The target was an RDD domain-containing protein from Micrococcales.

Target sequence: MNKPISPAMHGAIDYGFLATMLTAPSLLRLGRRARIVFALFGITQGALNALTDQPLSIKRLVSFRLHGAIEKSSGPVYLLVPVLAGIPRAPRERAFWLIMGAILVTVYNLTDWNATNTNR

Starting minibinder: SPESSREALAILLEINEAAADTVDRLIDEDDDDDDDDDGEEEREARKALVRSVFDVQAASWEAIVDEMLNQ

In silico complex, binder last:
Amino acid sequence: MNKPISPAMHGAIDYGFLATMLTAPSLLRLGRRARIVFALFGITQGALNALTDQPLSIKRLVSFRLHGAIEKSSGPVYLLVPVLAGIPRAPRERAFWLIMGAILVTVYNLTDWNATNTNR
Amino acid sequence: SPESSREALAILLEINEAAADTVDRLIDEDDDDDDDDDGEEEREARKALVRSVFDVQAASWEAIVDEMLNQ
Repeated sequence: MNKPISPAMHGAIDYGFLATMLTAPSLLRLGRRARIVFALFGITQGALNALTDQPLSIKRLVSFRLHGAIEKSSGPVYLLVPVLAGIPRAPRERAFWLIMGAILVTVYNLTDWNATNTNR
Repeated sequence: SPESSREALAILLEINEAAADTVDRLIDEDDDDDDDDDGEEEREARKALVRSVFDVQAASWEAIVDEMLNQ
């Protein structure tokens, strides 16, 4: 089974996720609650990525494998918190929520989490 | 290192708490329903559930870090 996303690529994607969550909800004219909640997810993901041992890191405090374990454990929060906060109110908010969730799941499953155990 | 992982955990837990507080405020502030007794009770239930979800995530992160450090 091929895992095409390297740690460097995953790191770049995570910062892309941060940038998207901070900008796209405003560009898509999503409600204030949606913009704030999605910003919180982007900031959390970006902060984790900035602390992870990968080429784009700010401070290398956690291994790439630990990054993956934390990211996987955060799935239920992504599914539940927007609903509990009253999101999505409109089809556009639902679509953004589901699309970004699908991207996270896809990136997670295509990432080579074992790359940090070798220098190849 | 164990100390580096604990440092990162502390940072992430602070962000988690700030996020929980923010969502709690959003539930209180954005009242699209009439603010009767049933509406306020429903909002308090949602806030309690949100707090629980964030607390479970915090506990999960602590458990993952502890497990990794014991490896």

All structures here were predicted, and every verdict on binding was computed from their interfaces rather than measured.

## Variant 1: S4E

The edit S4E gave a poorer predicted binder, so the starting design remained the baseline. Position 4, near the beginning of the binder's first helix, lay against target L61 as either serine or glutamate. The longer side chain found no new partner, and placing an unpaired charge beside a leucine may have been the cost.

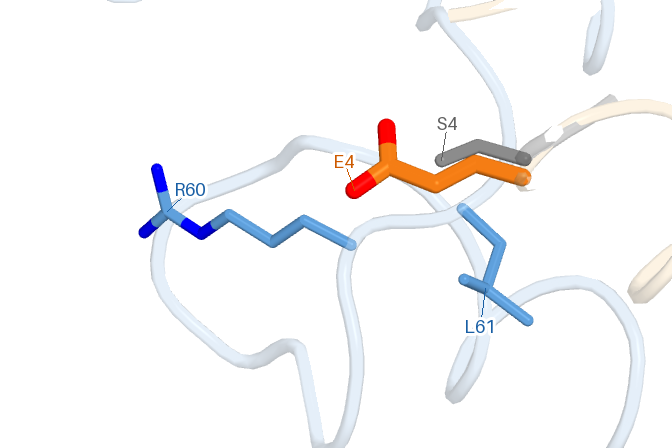
S4E beside target R60 and L61, with the old side chain in gray, the new one in orange and target residues in blue. In every panel, a dashed line is a polar contact in that particular model; a bond that most other predictions lack is treated as absent in the text.

## Variant 2: M68H

With M68H the modelled interface improved, and this variant became the baseline. Near the end of the binder's second helix, methionine had touched target R65 and L66, whereas histidine kept only L66. That loss does not explain a gain, although a compact, partly polar ring might suit this spot better than a flexible, greasy chain.

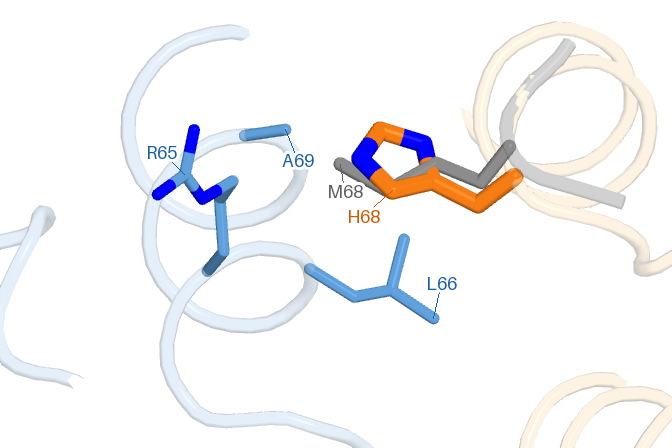
M68H with target R65, L66 and A69.

## Variant 3: S5D

By the score, S5D was level with the baseline, and it was not kept. The serine in the first helix had only grazed target L61 and L66. Aspartate made fuller contact with L66, and binder S4 gained a hydrogen bond to the backbone of target L61, but these additions brought no clear predicted benefit.

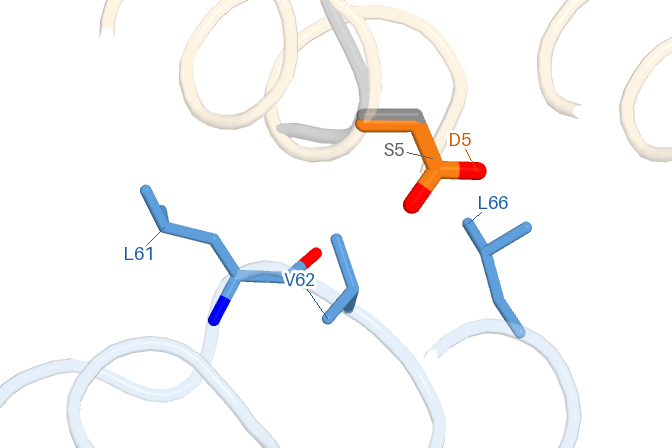
S5D near target L61, V62 and L66.

## Variant 4: E7M/D32Q/V50A

The combination E7M/D32Q/V50A was computed to be roughly neutral, leaving the baseline as it was. In the first helix, M7 still touched target L61 but gave up the glutamate's salt bridge to target K59. In the binder's loop, Q32 replaced a salt bridge to target R89 with simple contact. In the second helix, A50 reached target L84 just as valine had. Both salt bridges therefore looked dispensable, unless a gain among the edits masked their loss.

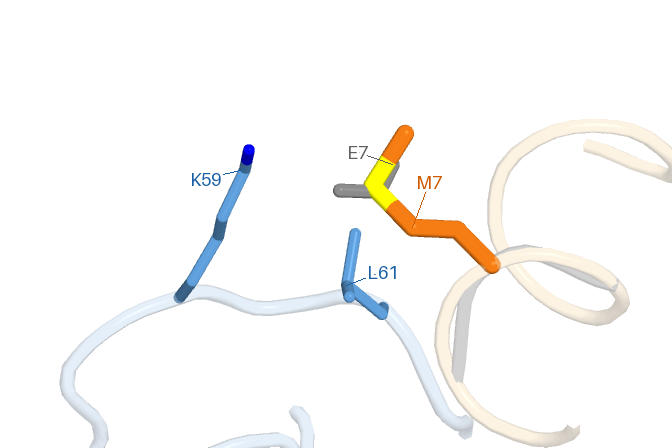
E7M alongside target K59 and L61.

## Variant 5: S4Q

S4Q made the design less likely to bind, by the model, and was dropped. Glutamine rested on target L61, as serine did. Since a neutral amide fared poorly here just as glutamate had, charge alone was an unlikely explanation. A preference for a short side chain near the start of the helix would fit both results.

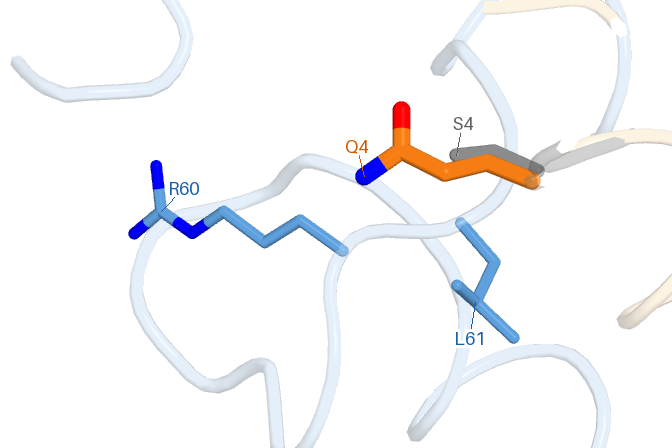
S4Q next to target R60 and L61.

## Variant 6: A8D/I15V/I64R

A8D/I15V/I64R was far inferior by the score and was discarded. In the baseline, binder A8 and I15 on the first helix met target L61 and T44 respectively, while I64 on the second met target A69 and I70. The variant could not be placed reliably on the target, so its contacts were unknown. Putting two charges against nonpolar surface was a plausible cause, but no single edit could be blamed.

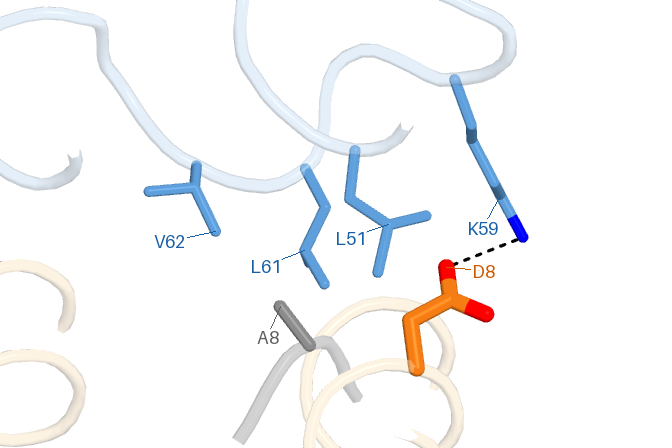
A8D with target L51, K59, L61 and V62.

## Variant 7: R46F

The modelled interface deteriorated sharply with R46F, so arginine stayed. From the second helix, R46 had donated a hydrogen bond to the backbone of target L84, despite lying close to the positive charge of target R89. Phenylalanine cannot make that bond and only brushed L84. The polar link was apparently worth much more than any relief from charge repulsion.

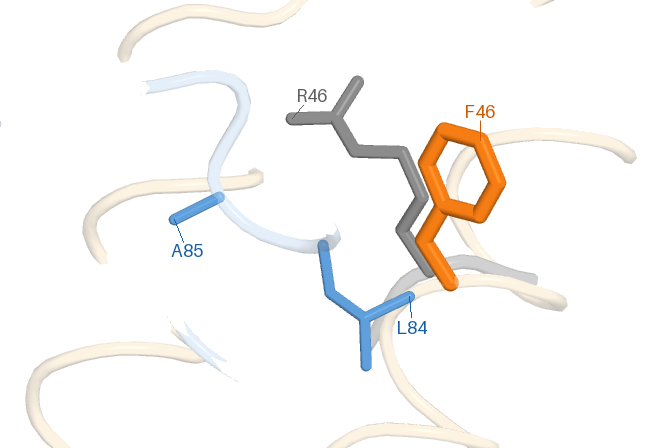
R46F near target L84 and A85.

## Variant 8: A19S

A19S was computed to be favorable and joined M68H in the baseline. This position, midway along the first helix, leaned on target L40 both before and after the edit. Serine adds a hydroxyl with little extra bulk, but no new hydrogen bond to the target appeared, so the contacts left the gain unexplained.

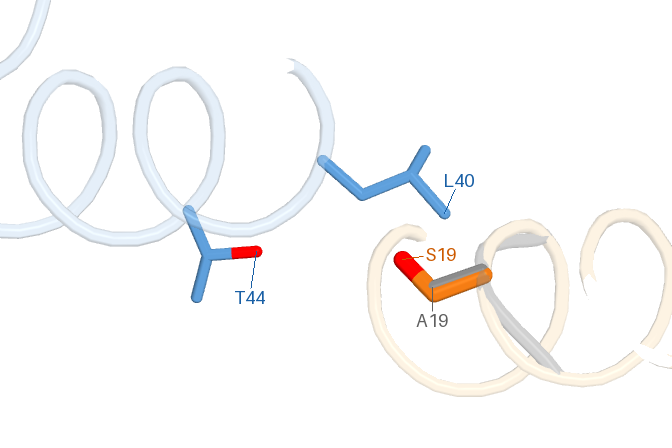
A19S beside target L40 and T44.

## Variant 9: I11V

I11V yielded neither a better nor a poorer predicted binder and was not carried forward. Valine, one carbon smaller, preserved the first helix's contact with target L51, and neighboring binder L12 picked up target I70. The position seemed to tolerate a modest trim that left the side chain branched and hydrophobic.

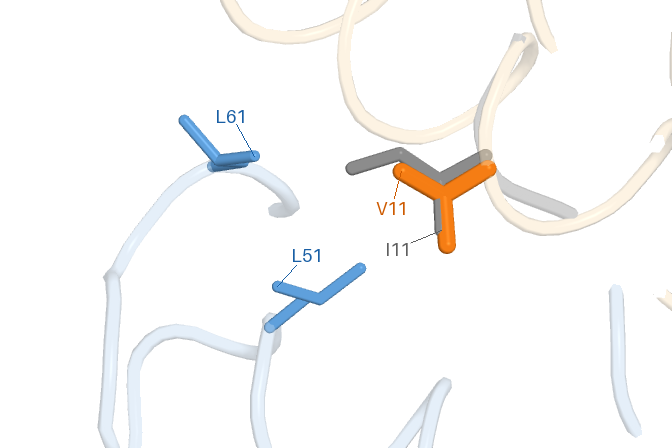
I11V with target L51 and L61.

## Variant 10: S4E/L26R/V56A

Together, S4E/L26R/V56A were computed to be unfavorable, and the baseline held. Late in the first helix, L26 had lain against target R33 and I36. Arginine kept I36 and made a backbone hydrogen bond to R33, but brought its charge close to target R32. Binder E4 stayed on target L61, and position 56 had no stable partner in either form.

Elsewhere, binder D30 lost its salt bridge to target R89, and binder F54 lost target V77. Because S4E had been unfavorable alone, the result said little about the other two edits.

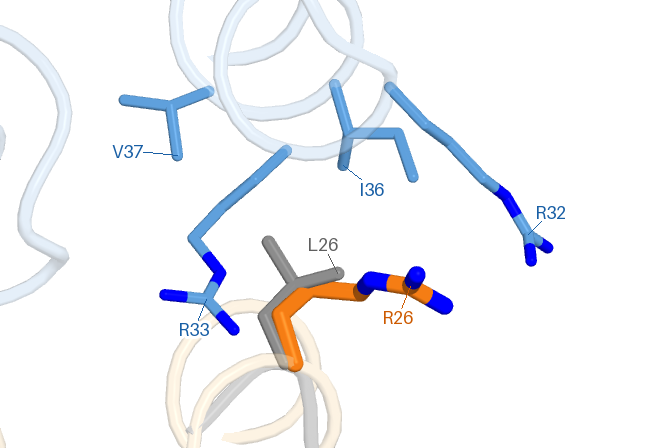
L26R among target R32, R33, I36 and V37.

## Variant 11: S4E/L26Q/D32A

The variant carrying S4E/L26Q/D32A was inferior by the score and was set aside. Glutamine at 26 retained the leucine's contacts with target R33 and I36, and E4 still met target L61. Alanine at loop position 32 removed a salt bridge to target R89, while binder F54 again slipped off target V77. S4E could have accounted for the decline, though the lost contacts may have contributed.

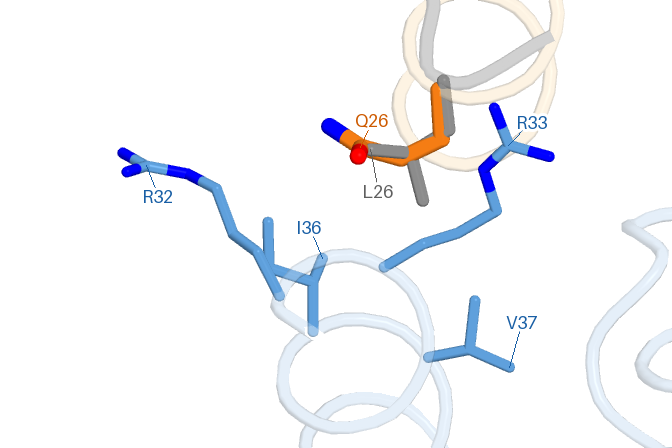
L26Q among target R32, R33, I36 and V37.

## Variant 12: A8P

By the model, A8P left the design less likely to bind, and it was not adopted. Proline kept the alanine's contact with target L61 and added V62, but binder S4 came away from L61. Proline lacks the backbone amide hydrogen that a helix normally uses, so it may have distorted the early turns facing this target loop.

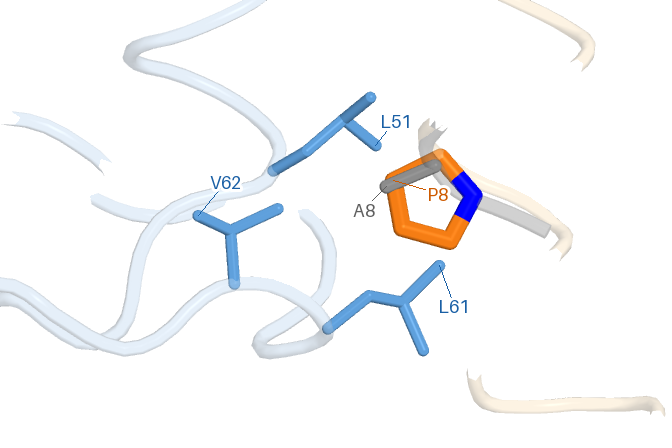
A8P near target L51, L61 and V62.

## Variant 13: S4E/D38E/H68Y

S4E/D38E/H68Y produced a much poorer predicted binder and was rejected. Where H68 had touched only target L66, tyrosine spread across R65, L66 and A69 and hydrogen-bonded to the R65 backbone. Binder E4 remained on target L61, and position 38 made no lasting contact before or after.

Farther away, binder D30 lost its salt bridge to target R89, binder R46 no longer sat near that arginine, and binder F54 lost target V77. The larger ring might have shifted the binder, but its effect could not be separated from that of the other edits, particularly S4E.

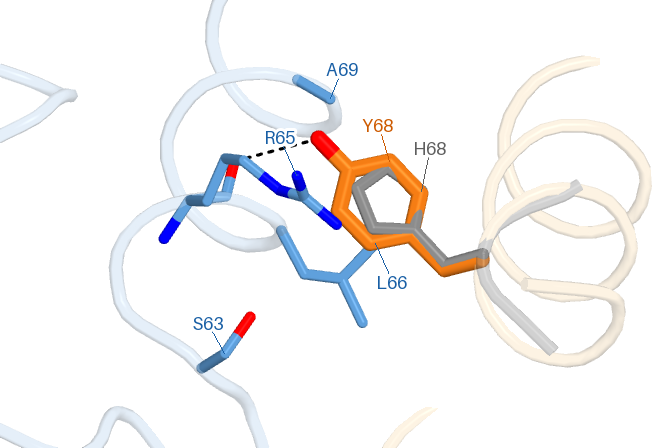
H68Y with target S63, R65, L66 and A69.

## Variant 14: I11Q/F54L/S60R

Under I11Q/F54L/S60R the modelled interface deteriorated, and none of the edits was kept. On the second helix, F54 had spanned target V77 and V81, whereas leucine reached only V81. Q11 set a polar amide against target L51, and R60, like the serine before it, hardly met target S73.

Binder V23 also lost target V81, and binder Q57 no longer nestled against target S74. Meanwhile binder L12 gained target I70, and binder R46 moved away from target R33. Thinner hydrophobic coverage was a reasonable explanation, though no edit was isolated.

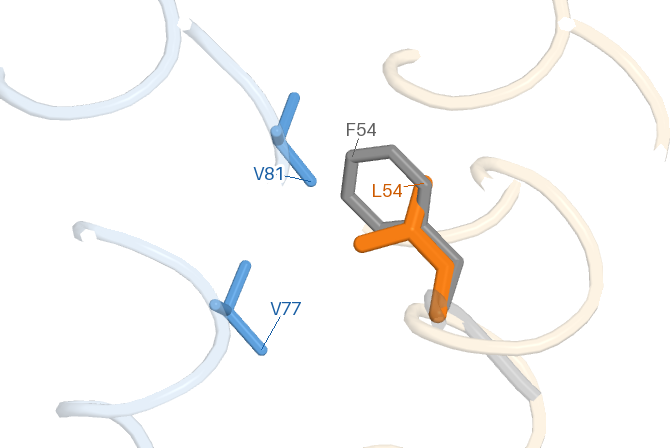
F54L beside target V77 and V81.

## Variant 15: H68L

H68L was computed to be unfavorable, so histidine remained. Leucine touched the same target residue, L66, but binder I64 lost target I70 and the salt bridge from binder D30 to target R89 disappeared. Histidine had now outperformed both methionine and leucine, suggesting that this end of the second helix needed something other than hydrophobicity alone.

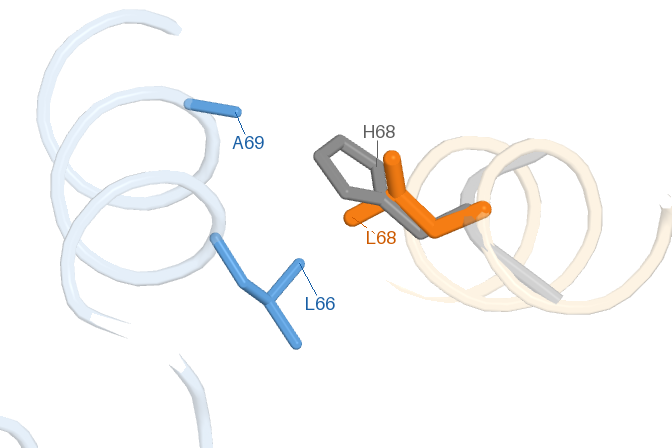
H68L next to target L66 and A69.

## Variant 16: A8I/L12Y/I15M

A8I/L12Y/I15M was far less likely to bind, by the model, and the baseline stood. The original residues formed a stripe along the first helix, with A8 on target L61, L12 on target L48 and I15 on target T44. No dependable arrangement of the complex emerged after the edits. Added bulk at 8 and 12 may have kept the helix from seating, although the three edits were only assessed together.

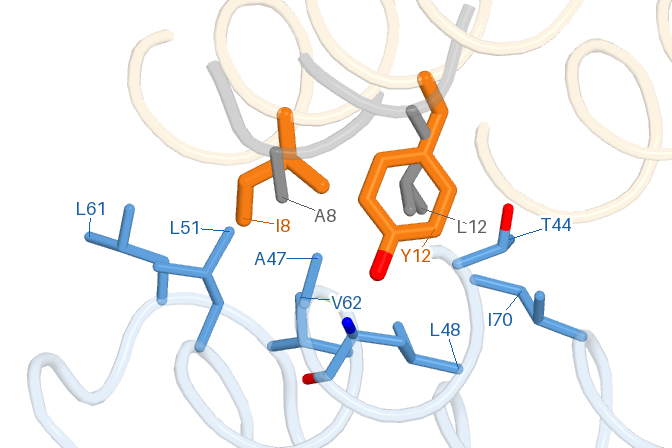
L12Y and A8I with target T44, A47, L48, L51, L61, V62 and I70.

## Variant 17: A8G/L26R/V53A

A8G/L26R/V53A was superior by the score and became the baseline. Where A8 had rested on target L61, glycine only skimmed L51, L61 and V62, and binder S5 gained a backbone-to-backbone hydrogen bond with L61. In the second helix, A53 exchanged the valine's contacts with target V77 and L80 for a light touch on V77 and V81.

R26 kept target I36, lost R33 and sat near the like charge of R32. The salt bridges from binder E29 to target R32 and from binder D30 to target R89 vanished, as did the close approach of binder R46 to target R33. Smaller residues at 8 and 53 may have let the helices settle closer, but no one edit could be credited.

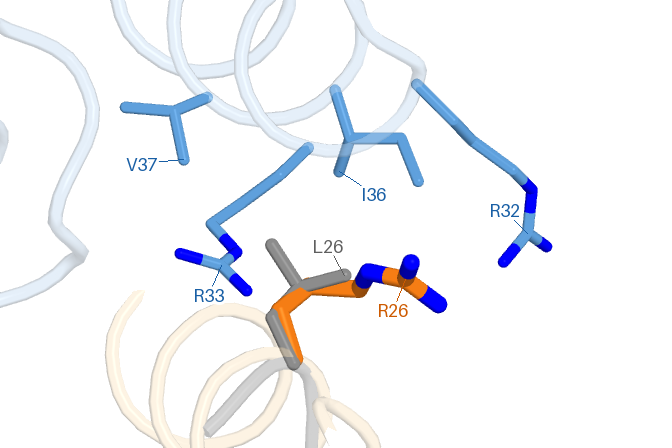
L26R with target R32, R33, I36 and V37.

## The final design and what the predictions favored

The best design was variant 17, which carried A8G/A19S/L26R/V53A/M68H. It was a far better predicted binder than the start, and its interface was modelled with confidence.

Final sequence: SPESSREGLAILLEINEASADTVDRRIDEDDDDDDDDDGEEEREARKALVRSAFDVQAASWEAIVDEHLNQ

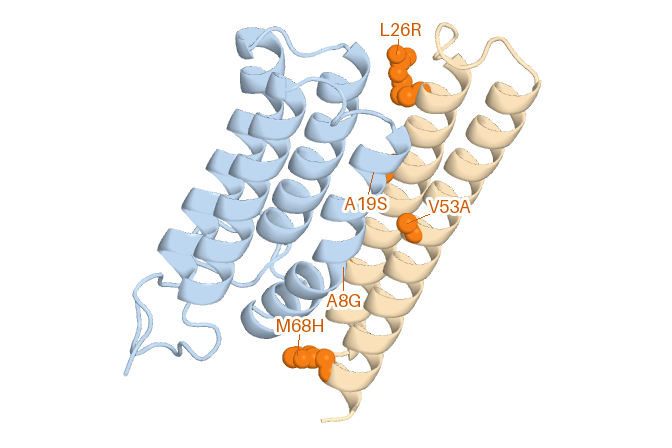
The whole final complex, with the target in pale blue, the binder in pale orange and side chains that differ from the start as orange spheres.

The predictions favored two helices presenting a mostly hydrophobic face. On the first, binder I11, L12, I15, T22, V23 and I27 met target L51, L48, T44, L40, V81 and A85 respectively, with valine tolerated at 11. On the second, L49 and V50 covered target L84, aromatic F54 spanned target V77 and V81, and W61, I64 and V65 met target I70, A69 and L66. Several of these positions were never varied, so their importance rested on modelled contacts alone.

Among the polar contacts, the best supported was binder R46, a hydrogen-bond donor to the backbone of target L84. Single edits also favored serine at binder positions 4 and 19 and histidine at 68. In the final model, S4 bonded to the backbone of target L61 and H68 to target S63, while binder Q57 bonded to target S74 and binder W61 to target S73 and S74. Binder E7, D30 and D33 paired with target K59, R33 and R89, although salt bridges generally appeared more expendable. Small residues at 8 and 53 and arginine at 26 were favored as a set.

On the binder, the predictions argued against glutamate or glutamine at 4, proline at 8, phenylalanine at 46 and leucine at 68. With less certainty about the individual edits, they also disfavored charges at 8 and 64 and extra bulk at 8 and 12, where the binder lay against the target's nonpolar surface.